Changes to a nanobody designed against an Actinomycetes STAS domain-containing protein

The target was a STAS domain-containing protein from Actinomycetes: MPLFRHHRRRSGPVPSSGREVVRLRGDLDARTVGRTGRHLLRMIEKGPDVLEVDLTELRHLSPVGCAAFFTAVRAARVRGTRLIITHPSDQARTAMRQIGLTYALTRWETGTR

The starting nanobody, numbered sequentially rather than by an antibody scheme: QVQLQESGGGLVQPGSSLRLSCAASGFAFHKYLMHWVRQAPGKGPEWVSIIFEDSSFTNYATSVKGRFSISRDNPSKTLYLQMNSLRPEDSAVYYCARDIGFDDSDDSGDDFFDYRGQGTQVTVSS

Here is the predicted structure of the unmutated complex.
């Protein structure tokens, strides 16, 4: 009776990177910041090389809502994950500038200190 | 029970400095990211600053960057905000807020961005 070769299946081809994508939807504000922060933390705990936070479908981002990204920045630093934020609307860019989030992400990566 | 108590506000003239304090109790302060948030009359809460649990990272809203400095003393469970070059638009009630804790995250029924103190009033008048 021939033994079937059984490899532990990895899904698809060899992964090109440990990249994860989180797509945010709806509103990120004082009401939702907690759930969003926990979601980002759980994704970072998987240990990806890169976590992309895609804002394409986010309708509104308040300055308080941006605080979830600082939680993610801290968690990503501990795990060695590169955190990037993509496709912000003009409204979202304005909120991110108001709280200095763009500067924080750049400062963390460049090691200016 | 988690408690946060803010102090150090007052009535000052533009250009003055104030130092706010936040006394924390009822939780493992050294494990938590902490924020300052402010609220002016008729406005929603405005995020001001964050500090990591080990003080290795700080950041500020662009409206206060260069004028405000956040710090913490973990042994005394106290958070600080040094405010320099105060302007009338800085007038608000200031609250400290607890973020989530990392080492205890599986128990986190905690409210994220919880500011339960009475706040401390800062008034900058011409």
């Amino acid at each position: 009776m021939p033994l079937f070769r059984h490899h532990r299946r990895r899904s698809g081809p060899v992964p090109s990177s440990g990249r994860e994508v989180v797509r945010l939807r709806g509103d990120l504000d004082a009401r939702t910041v907690g759930r969003t922060g926990r979601h980002l933390l759980r994704m970072i705990e998987k240990g990806p090389d890169v976590l992309e936070v895609d804002l394409t479908e986010l309708r509104h981002l308040s300055p308080v809502g941006c605080a979830a990204f600082f939680t993610a920045v801290r968690a990503a630093r501990v795990r060695g994950t590169r955190l990037i934020i993509t496709h912000p609307s003009d409204q979202a860019r304005t909120a991110m500038r108001q709280i200095g989030l763009t500067y924080a992400l750049t400062r963390w990566e460049t090691g200016t200190r | 029970q988690v408690q946060l108590q803010e102090s150090g506000g007052g009535l000052v003239q533009p250009g003055s400095s104030l130092r706010l304090s936040c006394a924390a109790s009822g939780f493992a302060f050294h494990k938590y990211l902490m924020h300052w948030v402010r609220q002016a009359p008729g406005k929603g809460p405005e995020w001001v600053s964050i500090i990591f649990e080990d003080s290795s990272f700080t950041n500020y809203a662009t409206s206060v960057k260069g004028r405000f400095s956040i710090s913490r003393d973990n042994p005394s469970k106290t958070l600080y905000l040094q405010m320099n070059s105060l302007r009338p638009e800085d007038s608000a009630v200031y609250y400290c807020a607890r973020d989530i804790g990392f080492d205890d995250s599986d128990d986190s029924g905690d409210d994220f961005f919880d500011y339960r103190g009475q706040g401390t009033q800062v008034t900058v008048s011409s």

All structures and binding outcomes described here were computed predictions, not measurements.

The first variant changed binder E to D at position 53 in CDR2 and D to A at position 114 in CDR3. Its predicted affinity far exceeded that of the starting design, and it became the incumbent. D53 kept the salt bridge to target R74 on a shorter side chain, while position 114 had no lasting contact before or after. Binder F52 and F57 gained packing against target W108, and binder I100 against target G37, though binder F112 left target G34. The shorter acid may have let CDR2 settle closer, but the two changes were not separated.

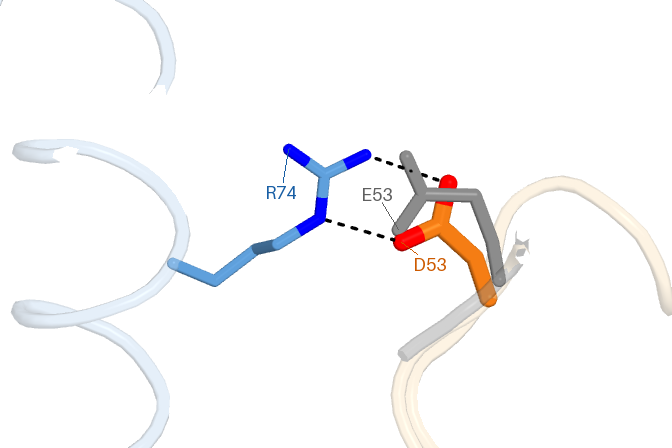
E to D at binder position 53 beside target R74, with the old side chain gray, the new one orange and the target blue. Here and below, any dashes link polar atoms that lie close in one sampled model; some don't hold up in repeat predictions, and the text doesn't count them.

Once N to H at position 59 and D to E at position 99 were introduced, the nanobody became a weaker binder in the model. H59 kept the hydrogen bond to the backbone of target G100 but lost the packing on target F70. E99 traded a hydrogen bond with target T71 for a salt bridge with R74, while binder I100 and F102 came off those two residues, respectively. The new charge pair may not have repaid the lost packing.

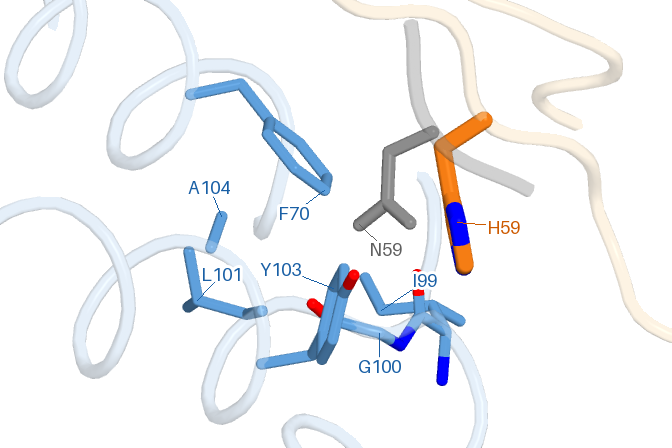
N to H at binder position 59, with target F70, I99 and G100 among the residues drawn.

For G to N at position 101 with D to P at position 111, both in CDR3, the prediction was that binding was sharply down. G101 had only grazed target L41, and N101 held no contact; position 111 brushed target A30 either way. The main losses lay elsewhere, as binder P45, N59 and T62 gave up contacts with target V64, F70 and Q98, respectively. Removing glycine and adding proline both restrict a backbone, so an altered loop shape was a plausible cause.

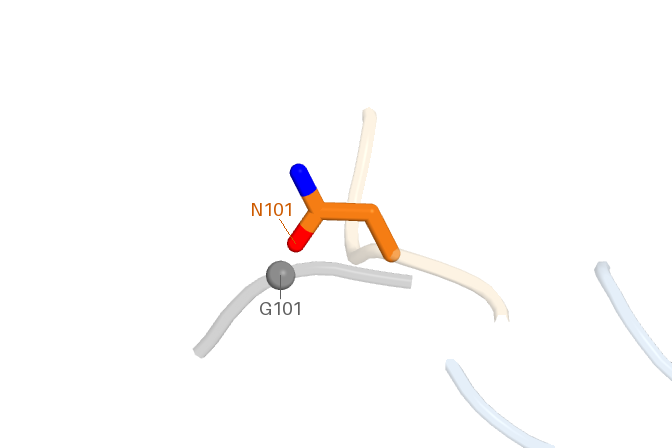
G to N at binder position 101, with no target residue near enough to draw.

The binder carrying G to K at position 101 and F to L at position 102 roughly matched the incumbent in predicted binding and was not kept. Lysine skimmed target L41 as glycine had. Leucine retained the phenylalanine's packing on target R74 but not on A75, suggesting that the aromatic ring was dispensable.

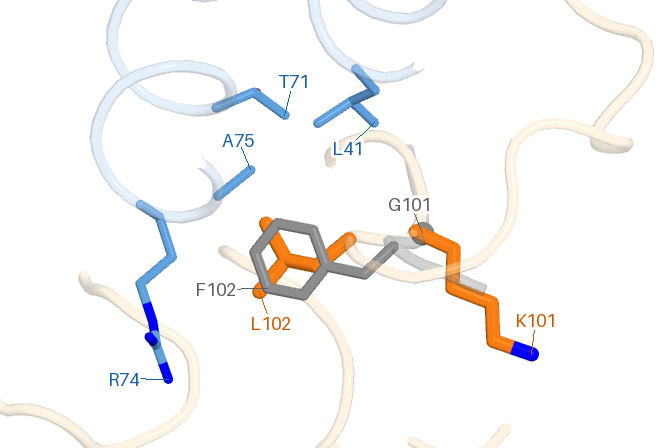
G to K at binder position 101 and F to L at 102, with target L41, T71, R74 and A75.

For the variant with F to L at position 57 and D to E at position 99, predicted affinity fell relative to the incumbent. F57 had lain against target F70, A104, R107 and W108, and leucine held none of these here. E99 bonded to both target T71 and R74, but binder I100 again left T71, and binder S56 lost its hydrogen bond to target R77. Either change could have been responsible, although glutamate at 99 had now appeared in two weaker variants.

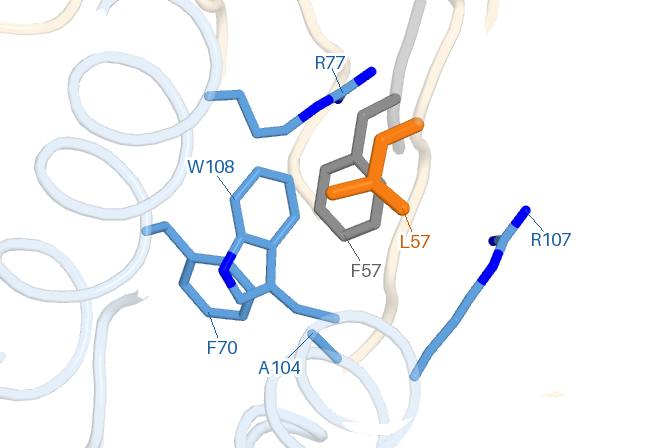
F to L at binder position 57, with target F70, R77, A104, R107 and W108.

The computed affinity conferred by D to V at position 111 alone trailed the incumbent's by a wide margin. Both side chains merely brushed target A30, so the contacts did not explain the drop. The aspartate may have supported the shape of CDR3 or its overall negative charge.

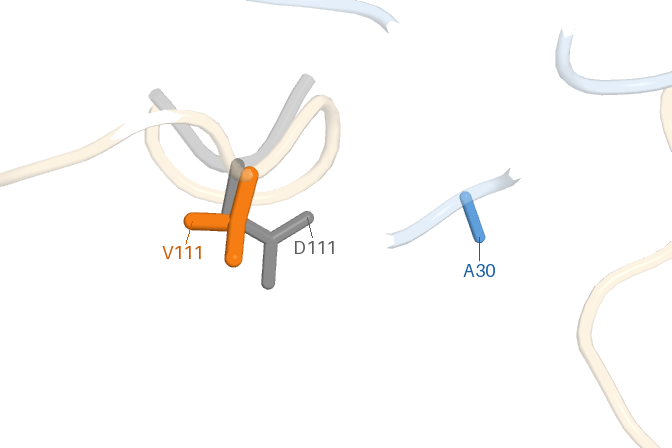
D to V at binder position 111, beside target A30.

With D to A introduced at both positions 99 and 107, the nanobody was predicted to be neither appreciably tighter nor weaker, and the incumbent stayed. A99 could not make the side-chain hydrogen bond to target T71, and A107 lost a glancing contact with target R38. Binder S56 and F102 also let go of target R77 and R74, respectively. Neither acid appeared essential when something small replaced it.

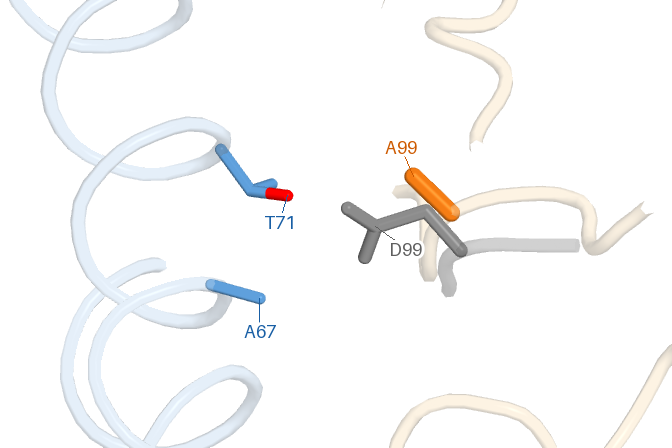
D to A at binder position 99, with target A67 and T71.

The call for I to W at position 50 with G to N at position 109 was that predicted binding was down. Tryptophan kept the isoleucine's packing on target F70, reached A104 and hydrogen-bonded to the backbone of G100. Binder position 109 moved from the edge of target R38 to the edges of A30 and V64. The nanobody had taken a different pose, perhaps to accommodate the bulky indole, so the new contacts were not simple additions to the old interface.

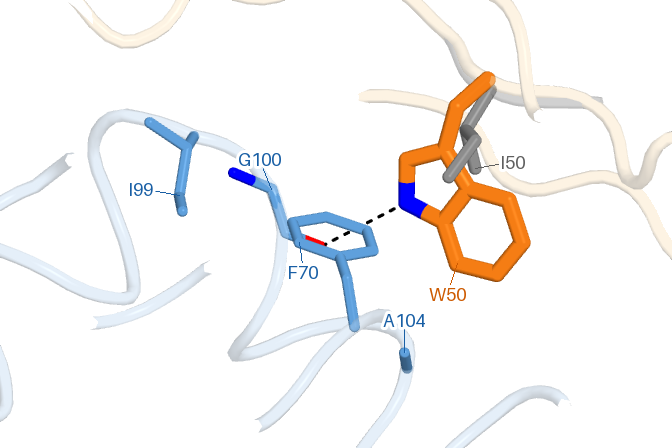
I to W at binder position 50, with the old binder laid onto the new pose beside target F70, I99, G100 and A104.

Carrying D to W at position 110 and F to V at position 113, the binder greatly underperformed the incumbent in predicted binding. D110 had formed salt bridges with target R35 and R38 and a backbone hydrogen bond with G34, while F113 had rested on target V64. The variant could not be placed reliably, so its contacts were unknown. Removing an acid that paired with two arginines was a likely contributor.

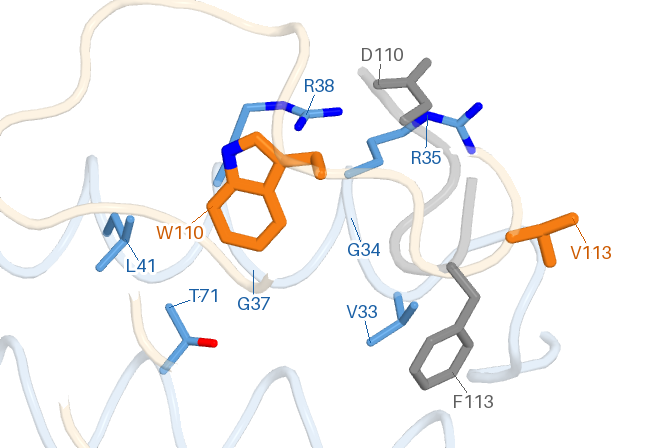
D to W at binder position 110 and F to V at 113, laid onto the earlier pose near target G34, R35 and R38.

For the variant with only D to M at position 111, modelled affinity fell below the incumbent's. Methionine grazed target A30 as aspartate had, and binder P45 lost its packing on target V64. The penalty was smaller than with valine, but two nonpolar replacements now suggested that this aspartate mattered in a way its direct contacts did not show.

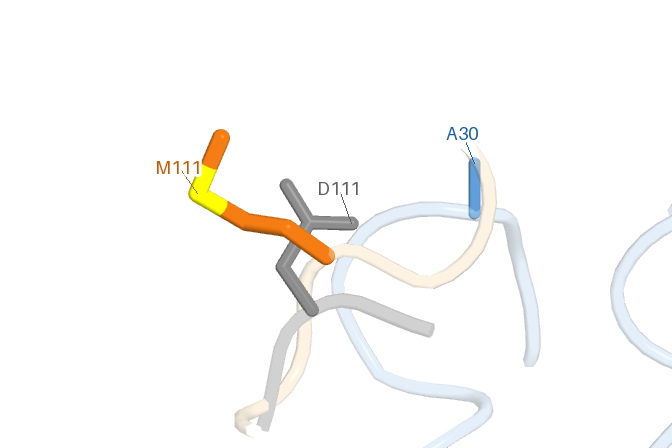
D to M at binder position 111, beside target A30.

The predicted affinity conferred by D to R at position 99 and D to P at position 107 lagged far behind the incumbent's. The aspartates had hydrogen-bonded to target T71 and skimmed target R38, respectively, and no dependable pose emerged for their replacements. Since alanines had been tolerated at both sites, the trouble probably lay in what was added: a long cation near target R74, a proline constraining the loop, or both.

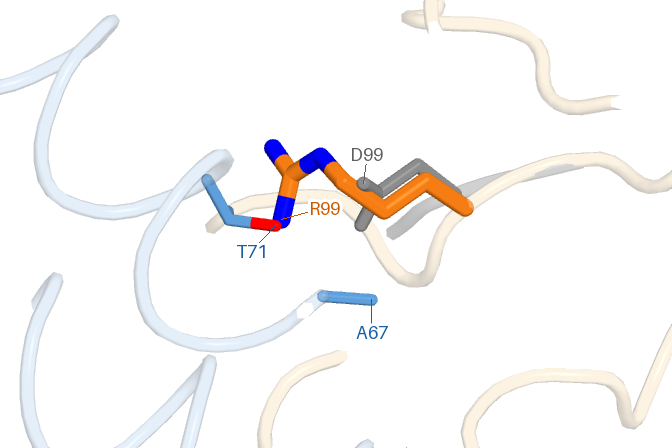
D to R at binder position 99, laid onto the earlier pose with target A67 and T71.

Once F to R at position 102 and F to L at position 112 were in place, the nanobody was expected to bind more weakly. R102 lay against target T71 instead of R74 and A75. L112 gave up target V33 and A67 for packing on V64 and a backbone hydrogen bond with A30. Binder N59 and I100 also lost packing on target F70 and T71, respectively. Poorer nonpolar coverage or added positive charge on an arginine-rich face could each have contributed.

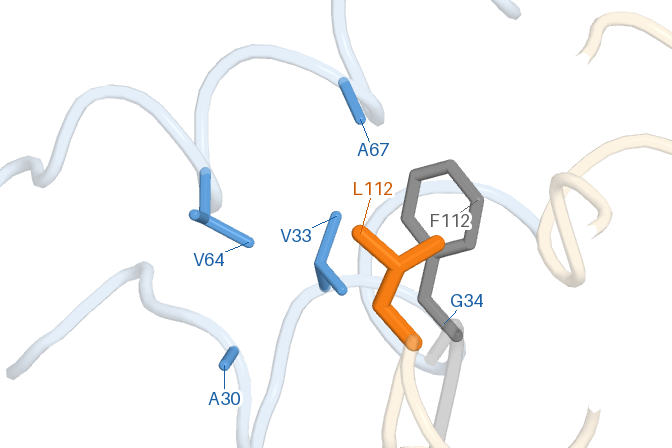
F to L at binder position 112, with target A30, V33, G34, V64 and A67.

For D to T at position 107 with F to V at position 113, predicted binding was steeply down. D107 had made only marginal contact with target R38, whereas F113 had packed on target V64, and the new complex was too uncertain to read. Both variants containing V113 had now behaved this way, which cast suspicion on the valine, although it was never tested alone.

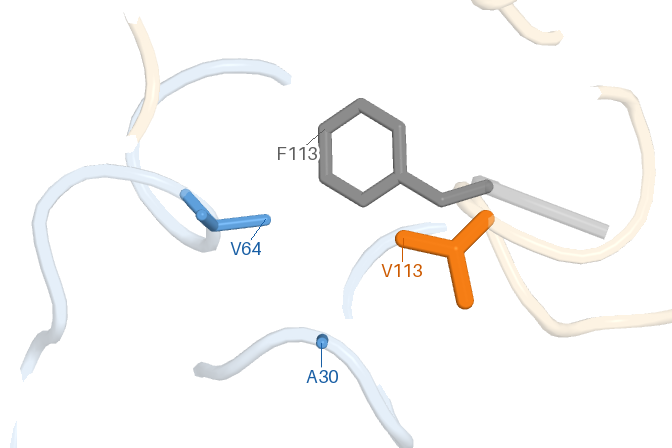
F to V at binder position 113, with target A30 and V64.

The binder carrying just D to I at position 110 fell far short of the incumbent in computed binding. The salt bridges to target R35 and R38 vanished along with the backbone hydrogen bond to G34, and isoleucine found no stable contact in their place. This single change pointed to D110 as an anchor, its carboxylate suited to a basic patch that offered a hydrocarbon little.

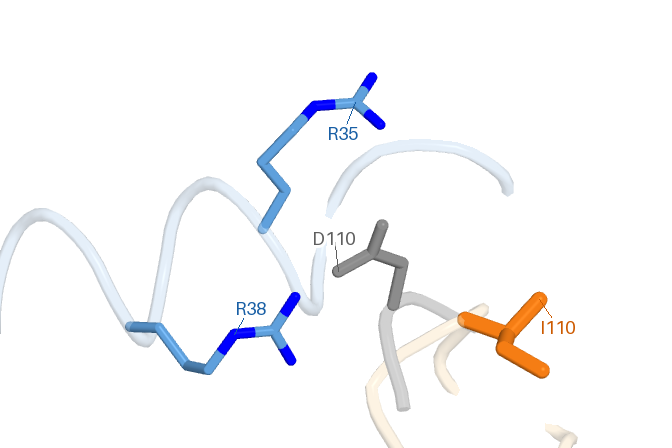
D to I at binder position 110, with target R35 and R38.

For the variant with I to N at position 100, predicted affinity dropped far below the incumbent's. Isoleucine had sat against target G37, R38, L41 and T71, spanning two helices, whereas asparagine made no persistent contact. The pose shifted, and binder P45, W47 and F52 lost packing on target V64, F70 and W108, respectively. A polar amide seemed poorly suited to this site, where it would have to shed water without finding a partner.

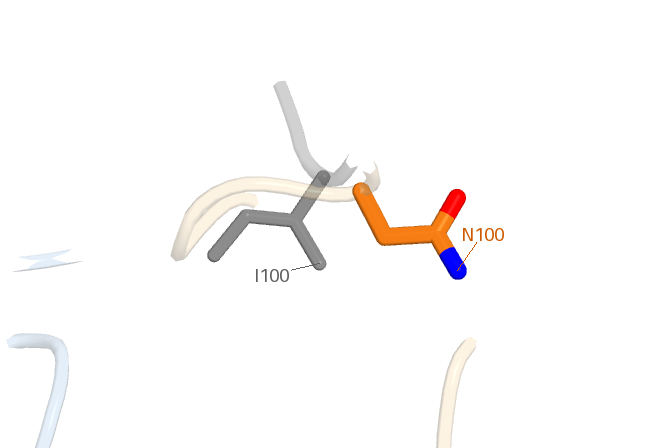
I to N at binder position 100, with the old binder laid onto the new pose and no target residue near enough to draw.

The predicted affinity conferred by I to P at position 100 exceeded the incumbent's, and this variant took its place. Proline packed on target G34 instead of the isoleucine's partners, while binder F102 came off target R74 and A75, and binder P45 off target V64. More extensive packing was therefore not the explanation. The compact nonpolar ring may have fitted closely over the target's glycine while holding CDR3 in a useful shape.

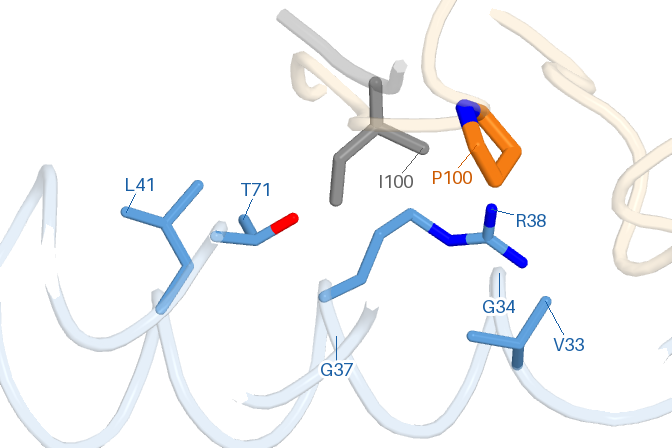
I to P at binder position 100, with target V33, G34, G37, R38, L41 and T71.

Once F to L at position 57 and F to H at position 102 were added, the nanobody became a tighter binder in the model, and both were carried forward. L57 kept the packing on target F70 and lost A104, while H102 grazed target R38 as phenylalanine had. These contacts did not account for the gain, and neither change could be credited alone. L57 had earlier appeared in a weaker variant, but with a different partner change and before P100 was present.

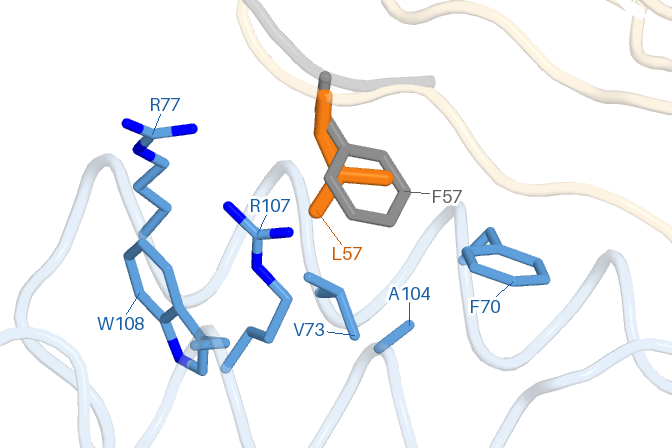
F to L at binder position 57, with target F70, V73, R77 and A104 among the residues drawn.

The call for H to L at position 35 in CDR1 with F to D at position 52 in CDR2 was that predicted binding was far down, leaving the incumbent in place. H35 had only brushed target A67, but F52 had packed across target F70, V73 and R74. No trustworthy pose was found for the variant. Putting a carboxylate against that largely nonpolar surface was the likelier cause, though a structural role for H35 could not be excluded.

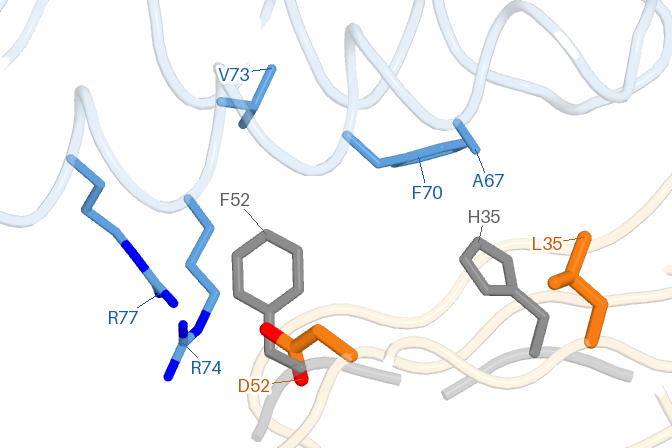
F to D at binder position 52 and H to L at 35, with target A67, F70, V73, R74 and R77.

The best design overall carried E to D at position 53, F to L at 57, I to P at 100, F to H at 102 and D to A at 114. It was predicted to bind far better than the starting nanobody, with a confidently modelled interface.

Its sequence was: QVQLQESGGGLVQPGSSLRLSCAASGFAFHKYLMHWVRQAPGKGPEWVSIIFDDSSLTNYATSVKGRFSISRDNPSKTLYLQMNSLRPEDSAVYYCARDPGHDDSDDSGDDFFAYRGQGTQVTVSS

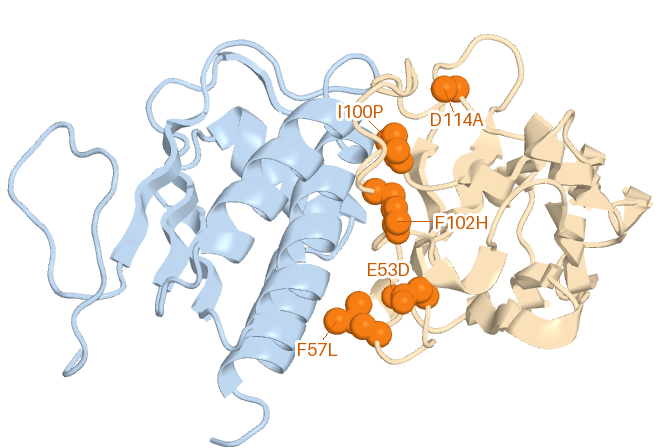
The whole final complex, with the target pale blue, the binder pale orange and side chains that differ from the start as orange spheres.

Taken together, the predictions favored nonpolar cover for target F70, supplied by binder W47, I50, F52 and L57, with binder N59 and T62 hydrogen-bonding to the target backbone from R97 to G100. They also favored acids facing the target's arginines: binder D53 and D54 at R74 and, on the most direct evidence, binder D110 at R35 and R38. Elsewhere in CDR3 they preferred a nonpolar residue at 100, best of all proline against target G34, and aspartate at 111 despite its scant contact. Keeping binder F112 and F113 over the patch formed by target A30, V33, V64 and A67 was favored too, though only paired changes tested them. Binder positions 101, 102 and 107 allowed some latitude.

The changes to avoid, by these predictions, were nonpolar replacements at binder 110 or 111 and a polar amide at 100. Less certainly, because each came with another change, they included longer charged side chains at 99, tryptophan at 50, an acid at 52 and valine at 113.